Variants of a minibinder against a bacterial lipoprotein

The starting design is a 64-residue minibinder that lays its first and third helices and its tail loop against a largely helical site on a bacterial lipoprotein.

Target sequence: MINKVRWHKPKTWGLLLIGLLLTGCSTRVIYYWLDTAIIWQLDDYFALSYSQKDLLSREVKGLMAWHRQHELPRYARDLDALAKAIASPMTPAQISTNLDAVQQSLTRTLENTIPRAVRLARTLSDDQVARFMTDRVKRQQERQHDFATQPKEQMLAEFRDKMNKRLVFWIGEVKPAQAPLVAQWAEWQYELMPPWLDFQESWTRELDRLMKQRQSPDFTRELTDLLAEGDGLMDGRFTGYTEQSRQRTVNWLSDMSQSLDLAQRTHLYSLLKGYARDFDQMTGR

Starting binder: RPVNESEFRRLFKLFKRKGGELTEDDLREFARRYDVDLDDVRSIGALLKFLDYILNFKYLWQAF

Helix 1 rests on the target's Trp33 to Asp44 stretch. Helix 3 runs from target Val29 past Tyr45 to Arg139, and the tail reaches target Leu192 and Trp203. All structures and effects on binding described here are computed, not measured. Each mutant is made from, and compared with, the best design so far, called the template.

1. What does Ala46Val + Leu47Val + Leu55Met do to helix 3? Ala46 grazes target Thr23 and Cys25, Leu47 lies against target Ile30, Trp33, Leu34 and Ala37, and Leu55 meets target Leu42 and Tyr45. Result: Predicted affinity is much lower. The binder shifts, Val47 loses target Trp33 and Ala37, and position 55 loses its backbone hydrogen bond to target Arg136. Either leucine replacement could be spoiling the fit.

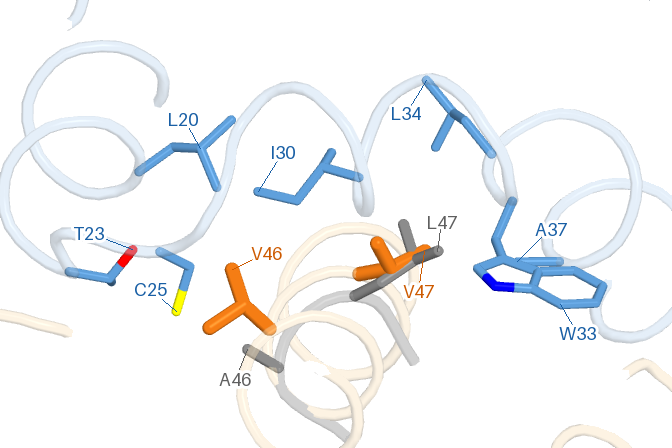
Leu47Val and Ala46Val near target Cys25, Ile30 and Leu34, with old side chains gray, new ones orange and target residues blue. Throughout, dashed lines are the polar contacts of just the one model drawn; a bond that most other predictions lack is treated as absent in the text.

2. What about Leu55Ala alone, which shortens the side chain facing target Leu42 and Tyr45? Result: This mutant is a poorer predicted binder. Ala55 no longer reaches target Leu42, the binder moves, and its Asn56 loses a hydrogen bond to target Tyr45. Leucine probably helps hold its polar neighbour in place.

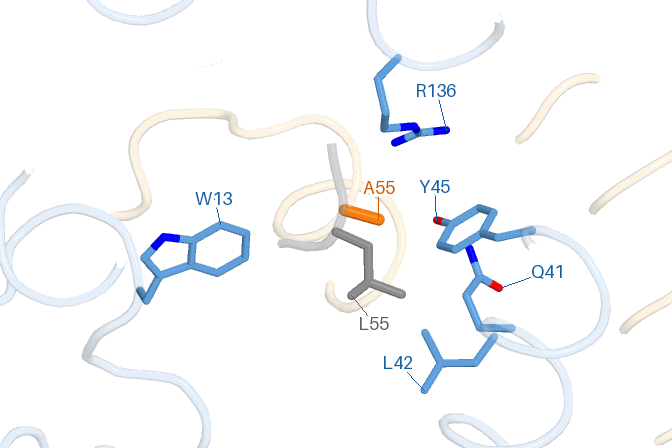
Leu55Ala beside target Leu42, Tyr45 and Arg136.

3. How does Phe8Val + Phe12Val + Ala63Tyr fare? Phe8 touches target Trp33, Thr36, Ala37 and Trp40, Phe12 touches target Trp40 and Gln41, and Ala63 in the tail has no steady partner. Result: Predicted binding is reduced. Tyr63 finds target Thr23, but Val8 keeps only target Trp33, and Val12 only target Trp40. Thinner packing along helix 1 may be responsible.

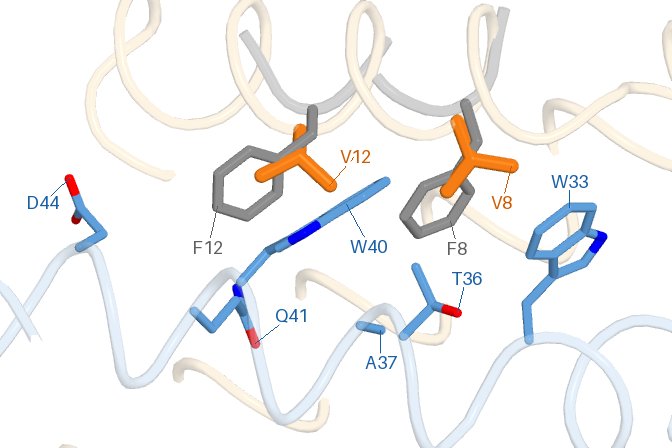
Phe8Val and Phe12Val facing target Trp33 and Trp40.

4. What follows from Val3Ala + Asn4Phe + Asn56Arg? The first two positions brush target Trp33, while Asn56 on helix 3 hydrogen-bonds to target Tyr45 and Arg139. Result: The mutant comes out far behind in the prediction. Arg56 forms a salt bridge with target Asp135 but sits close to target Arg139, and the binder shifts. Repulsion between the arginines is a plausible contributor.

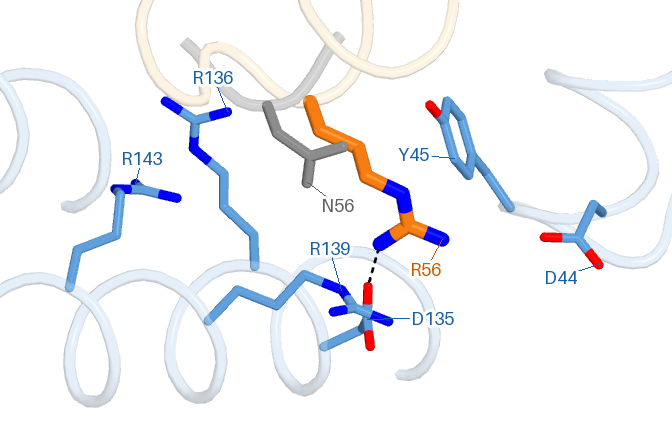
Asn56Arg among target Tyr45, Asp135 and Arg139.

5. How does Ala46Asn + Leu51Ile + Leu60Val compare? Ala46 skims target Thr23, Leu51 on helix 3 rests on target Ala37 and Ile38, and Leu60 in the tail lacks a lasting contact. Result: Predicted binding is essentially unchanged, and the template stays. Asn46 hydrogen-bonds to the backbone of target Thr23, Ile51 meets target Leu34, Ala37 and Gln41, and Val60 reaches target Thr12 and Leu15. These gains may merely offset packing lost at binder positions 8 and 51.

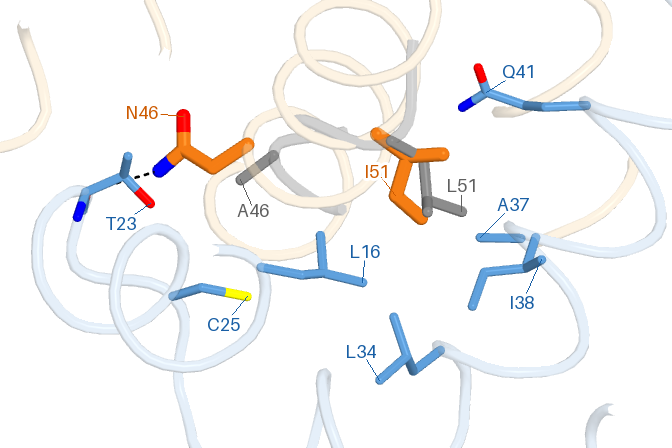
Leu51Ile and Ala46Asn with target Thr23, Ala37 and Ile38.

6. What is the effect of Leu48Arg + Phe50Trp + Phe64Ser? On helix 3, the Leu48 backbone hydrogen-bonds to target Gln41 and Phe50 grazes target Thr23. Terminal Phe64 lies on target Met163 and Leu253. Result: The combination is predicted to be harmful. Trp50 gains target Gly19 and Leu20, while Ser64 trades hydrophobic packing for a backbone hydrogen bond to target Arg166, possibly a poor exchange.

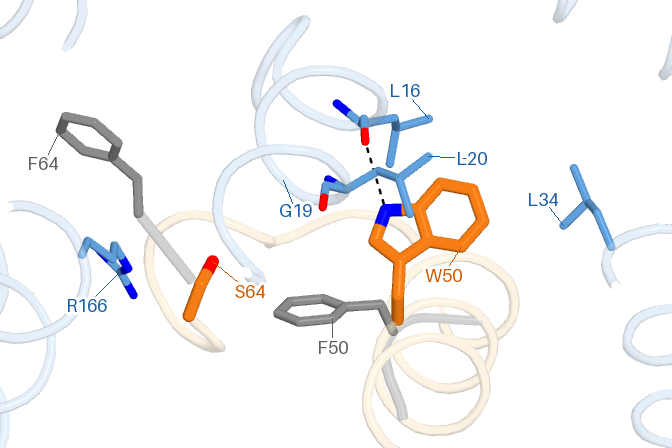
Phe64Ser and Phe50Trp near target Leu20 and Arg166, with the old binder superimposed on the new pose.

7. What happens with Glu5His + Asp52Phe + Gln62Glu? Asp52 on helix 3 hydrogen-bonds to target Tyr45 and forms a salt bridge with target Arg139, whereas Glu5 and Gln62 make only glancing contact. Result: Predicted affinity is lower. His5 settles against target Trp33 and Trp40, and Glu62 pairs with target Lys162, but Phe52 loses the aspartate's polar bonds, which probably matter more.

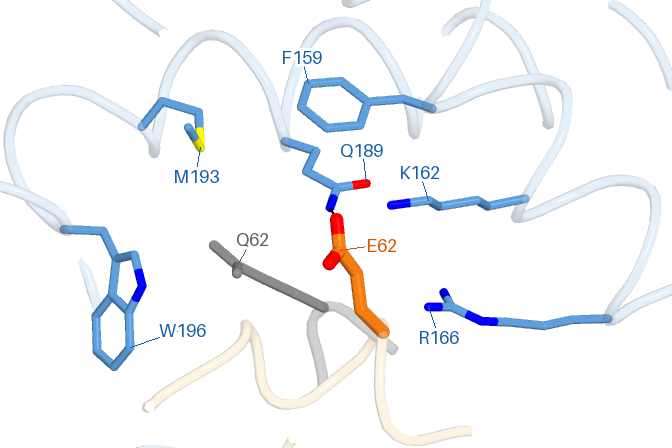
Gln62Glu beside target Lys162 and Arg166.

8. Where does Phe8Val + Phe12Asn + Trp61Val land? The phenylalanines span target Trp33 to Gln41, and Trp61 in the tail touches target Gln189 and Leu192. Result: It comes out behind in the prediction. Asn12 hydrogen-bonds to target Gln41 and Val61 adds target Trp196, but Val8 loses target Thr36 and Ala37. Phe8Val, shared with mutant 3, is a suspect, though it is not isolated.

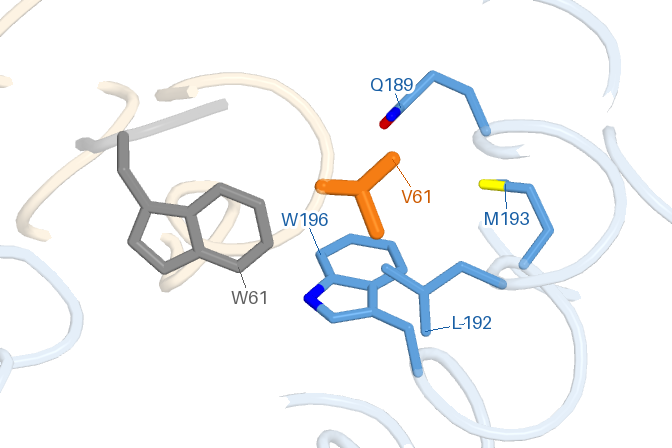
Trp61Val near target Gln189, Leu192 and Trp196, with the old binder superimposed on the new pose.

9. What does Phe12Ala do alone, removing the ring that meets target Trp40 and Gln41? Result: Predicted binding is improved, and this becomes the template. Ala12 still touches target Trp40, and the binder resettles so that its Leu48 gains that ring while Phe8 and Arg9 leave it. A very small side chain may let helix 3 seat better.

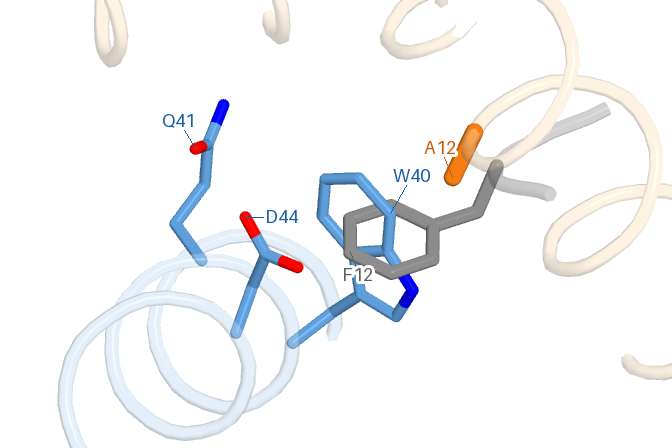
Phe12Ala facing target Trp40, Gln41 and Asp44.

10. How does Arg42Lys + Ile44Met + Leu55Phe perform? Along helix 3, Arg42 brushes target Cys25, Ile44 touches target Trp33, and Leu55 meets target Gln41, Leu42 and Tyr45. Result: This is a far poorer predicted binder. Met44 adds target Val29 and Phe55 keeps leucine's partners, but binder Leu48 loses target Trp40 and Gln41. The contacts do not clearly explain so large a drop.

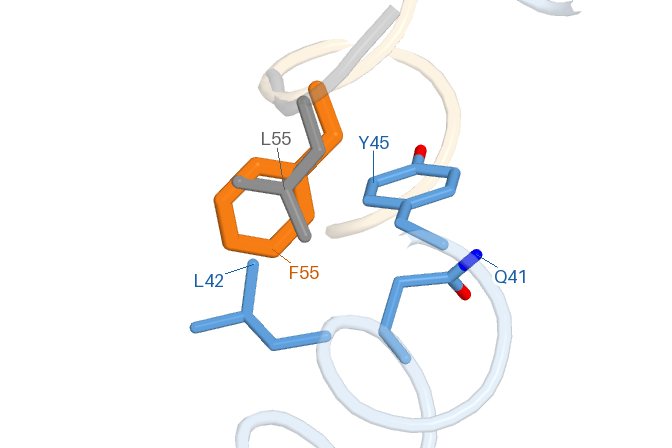
Leu55Phe against target Gln41, Leu42 and Tyr45.

11. What comes of Ala12Val + Phe57Met + Tyr59Asn? Ala12 touches target Trp40. In the tail, Phe57 lies against target Trp196, Phe199, Gln200 and Trp203, and Tyr59 against target Met193, Trp196 and Leu197. Result: Predicted binding is sharply reduced. Packing shrinks to target Trp203 for Met57 and target Trp196 for Asn59. Val12 keeps target Trp40, but binder Leu48 loses it, so both regions may contribute.

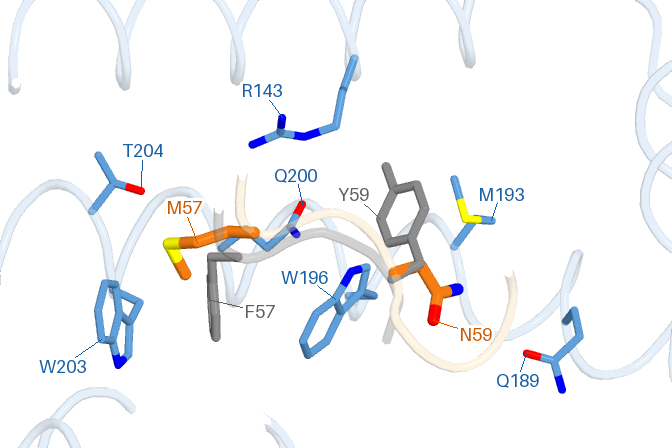
Phe57Met and Tyr59Asn near target Met193, Trp196 and Trp203.

12. What about Arg9Tyr, at a helix 1 position that now has no steady target contact? Result: Predicted affinity is higher, and the edit joins the template. Tyr9 lies against target Thr36 and Trp40, where its ring probably packs better than a flexible, charged arginine.

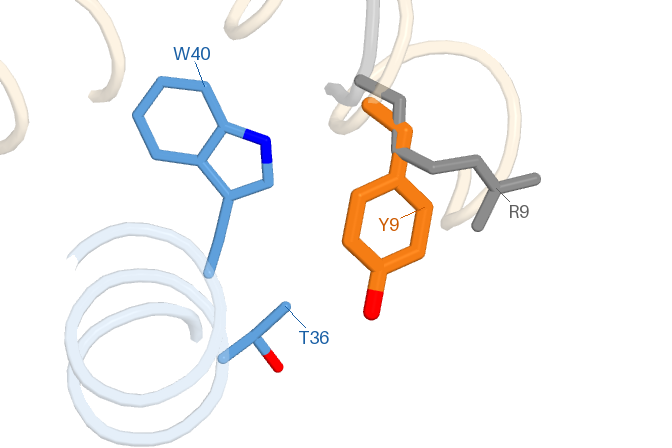
Arg9Tyr beside target Thr36 and Trp40.

13. Does Gln62Asp matter, given that this tail glutamine rests on target Phe159? Result: The edit is predicted to be harmless but brings no clear gain, so it is not kept. Asp62 only skims target Phe159, Lys162 and Arg166. New contacts from binder Trp61 and Phe64 may compensate.

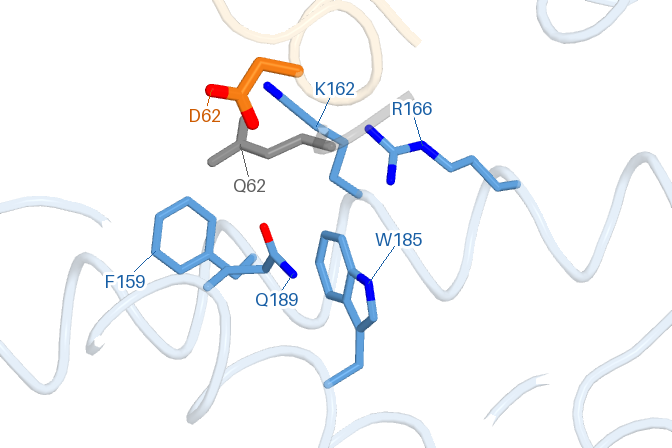
Gln62Asp near target Phe159, Lys162 and Arg166.

14. How does Ser43Ala + Phe57Gly + Tyr59Pro turn out? Ser43 on helix 3 touches target Val29 and hydrogen-bonds to the backbone of target Ser26. Phe57 now lies on target Trp13 and Trp203, and Tyr59 on target Met193 and Trp196. Result: The mutant comes out ahead in the prediction and becomes the template. Ala43 and Pro59 retain their packing partners, the Gly57 backbone hydrogen-bonds to target Trp196, and binder Trp61 and Gln62 gain hydrogen bonds to target Arg166 and Gln189, respectively. Glycine and proline may favor a better-fitting turn, although no single edit can be credited.

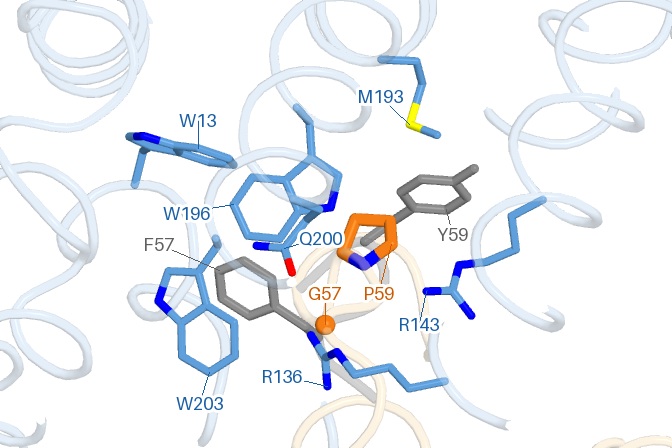
Phe57Gly and Tyr59Pro near target Met193, Trp196 and Trp203.

The best design is mutant 14, a far better predicted binder than the start. It carries Arg9Tyr + Phe12Ala + Ser43Ala + Phe57Gly + Tyr59Pro.

Final binder: RPVNESEFYRLAKLFKRKGGELTEDDLREFARRYDVDLDDVRAIGALLKFLDYILNGKPLWQAF

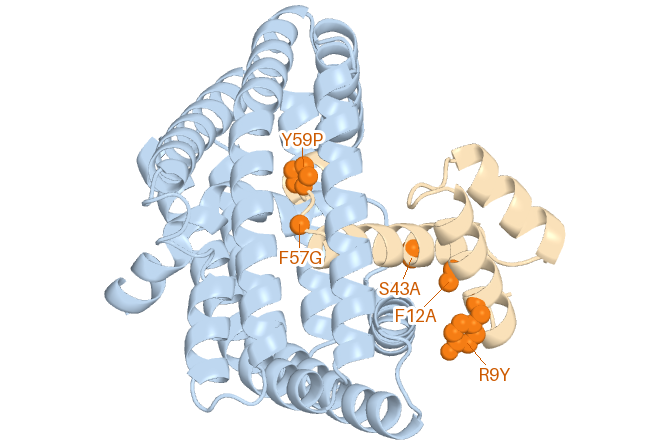
The final complex, with the target pale blue, the binder pale orange and side chains that differ from the start as orange spheres.

Against the target's Trp33 to Trp40 face, the predictions favor aromatic rings at binder positions 8 and 9 and a small alanine at 12. On helix 3 they favor hydrophobic packing from Leu47, Leu51 and Leu55, with Asp52 and Asn56 supplying polar bonds around target Tyr45 and Arg139. In the tail, they favor Gly57 with Pro59, alongside Trp61, near target Trp196.

Single edits support the choices at binder positions 9, 12 and 55, while the rest are inferred from combinations. The predictions argue against replacing Leu55 and, less certainly, against valine at 8 or 47, a nonpolar ring at 52, methionine at 57 with asparagine at 59, and a positive charge at 56 beside target Arg139.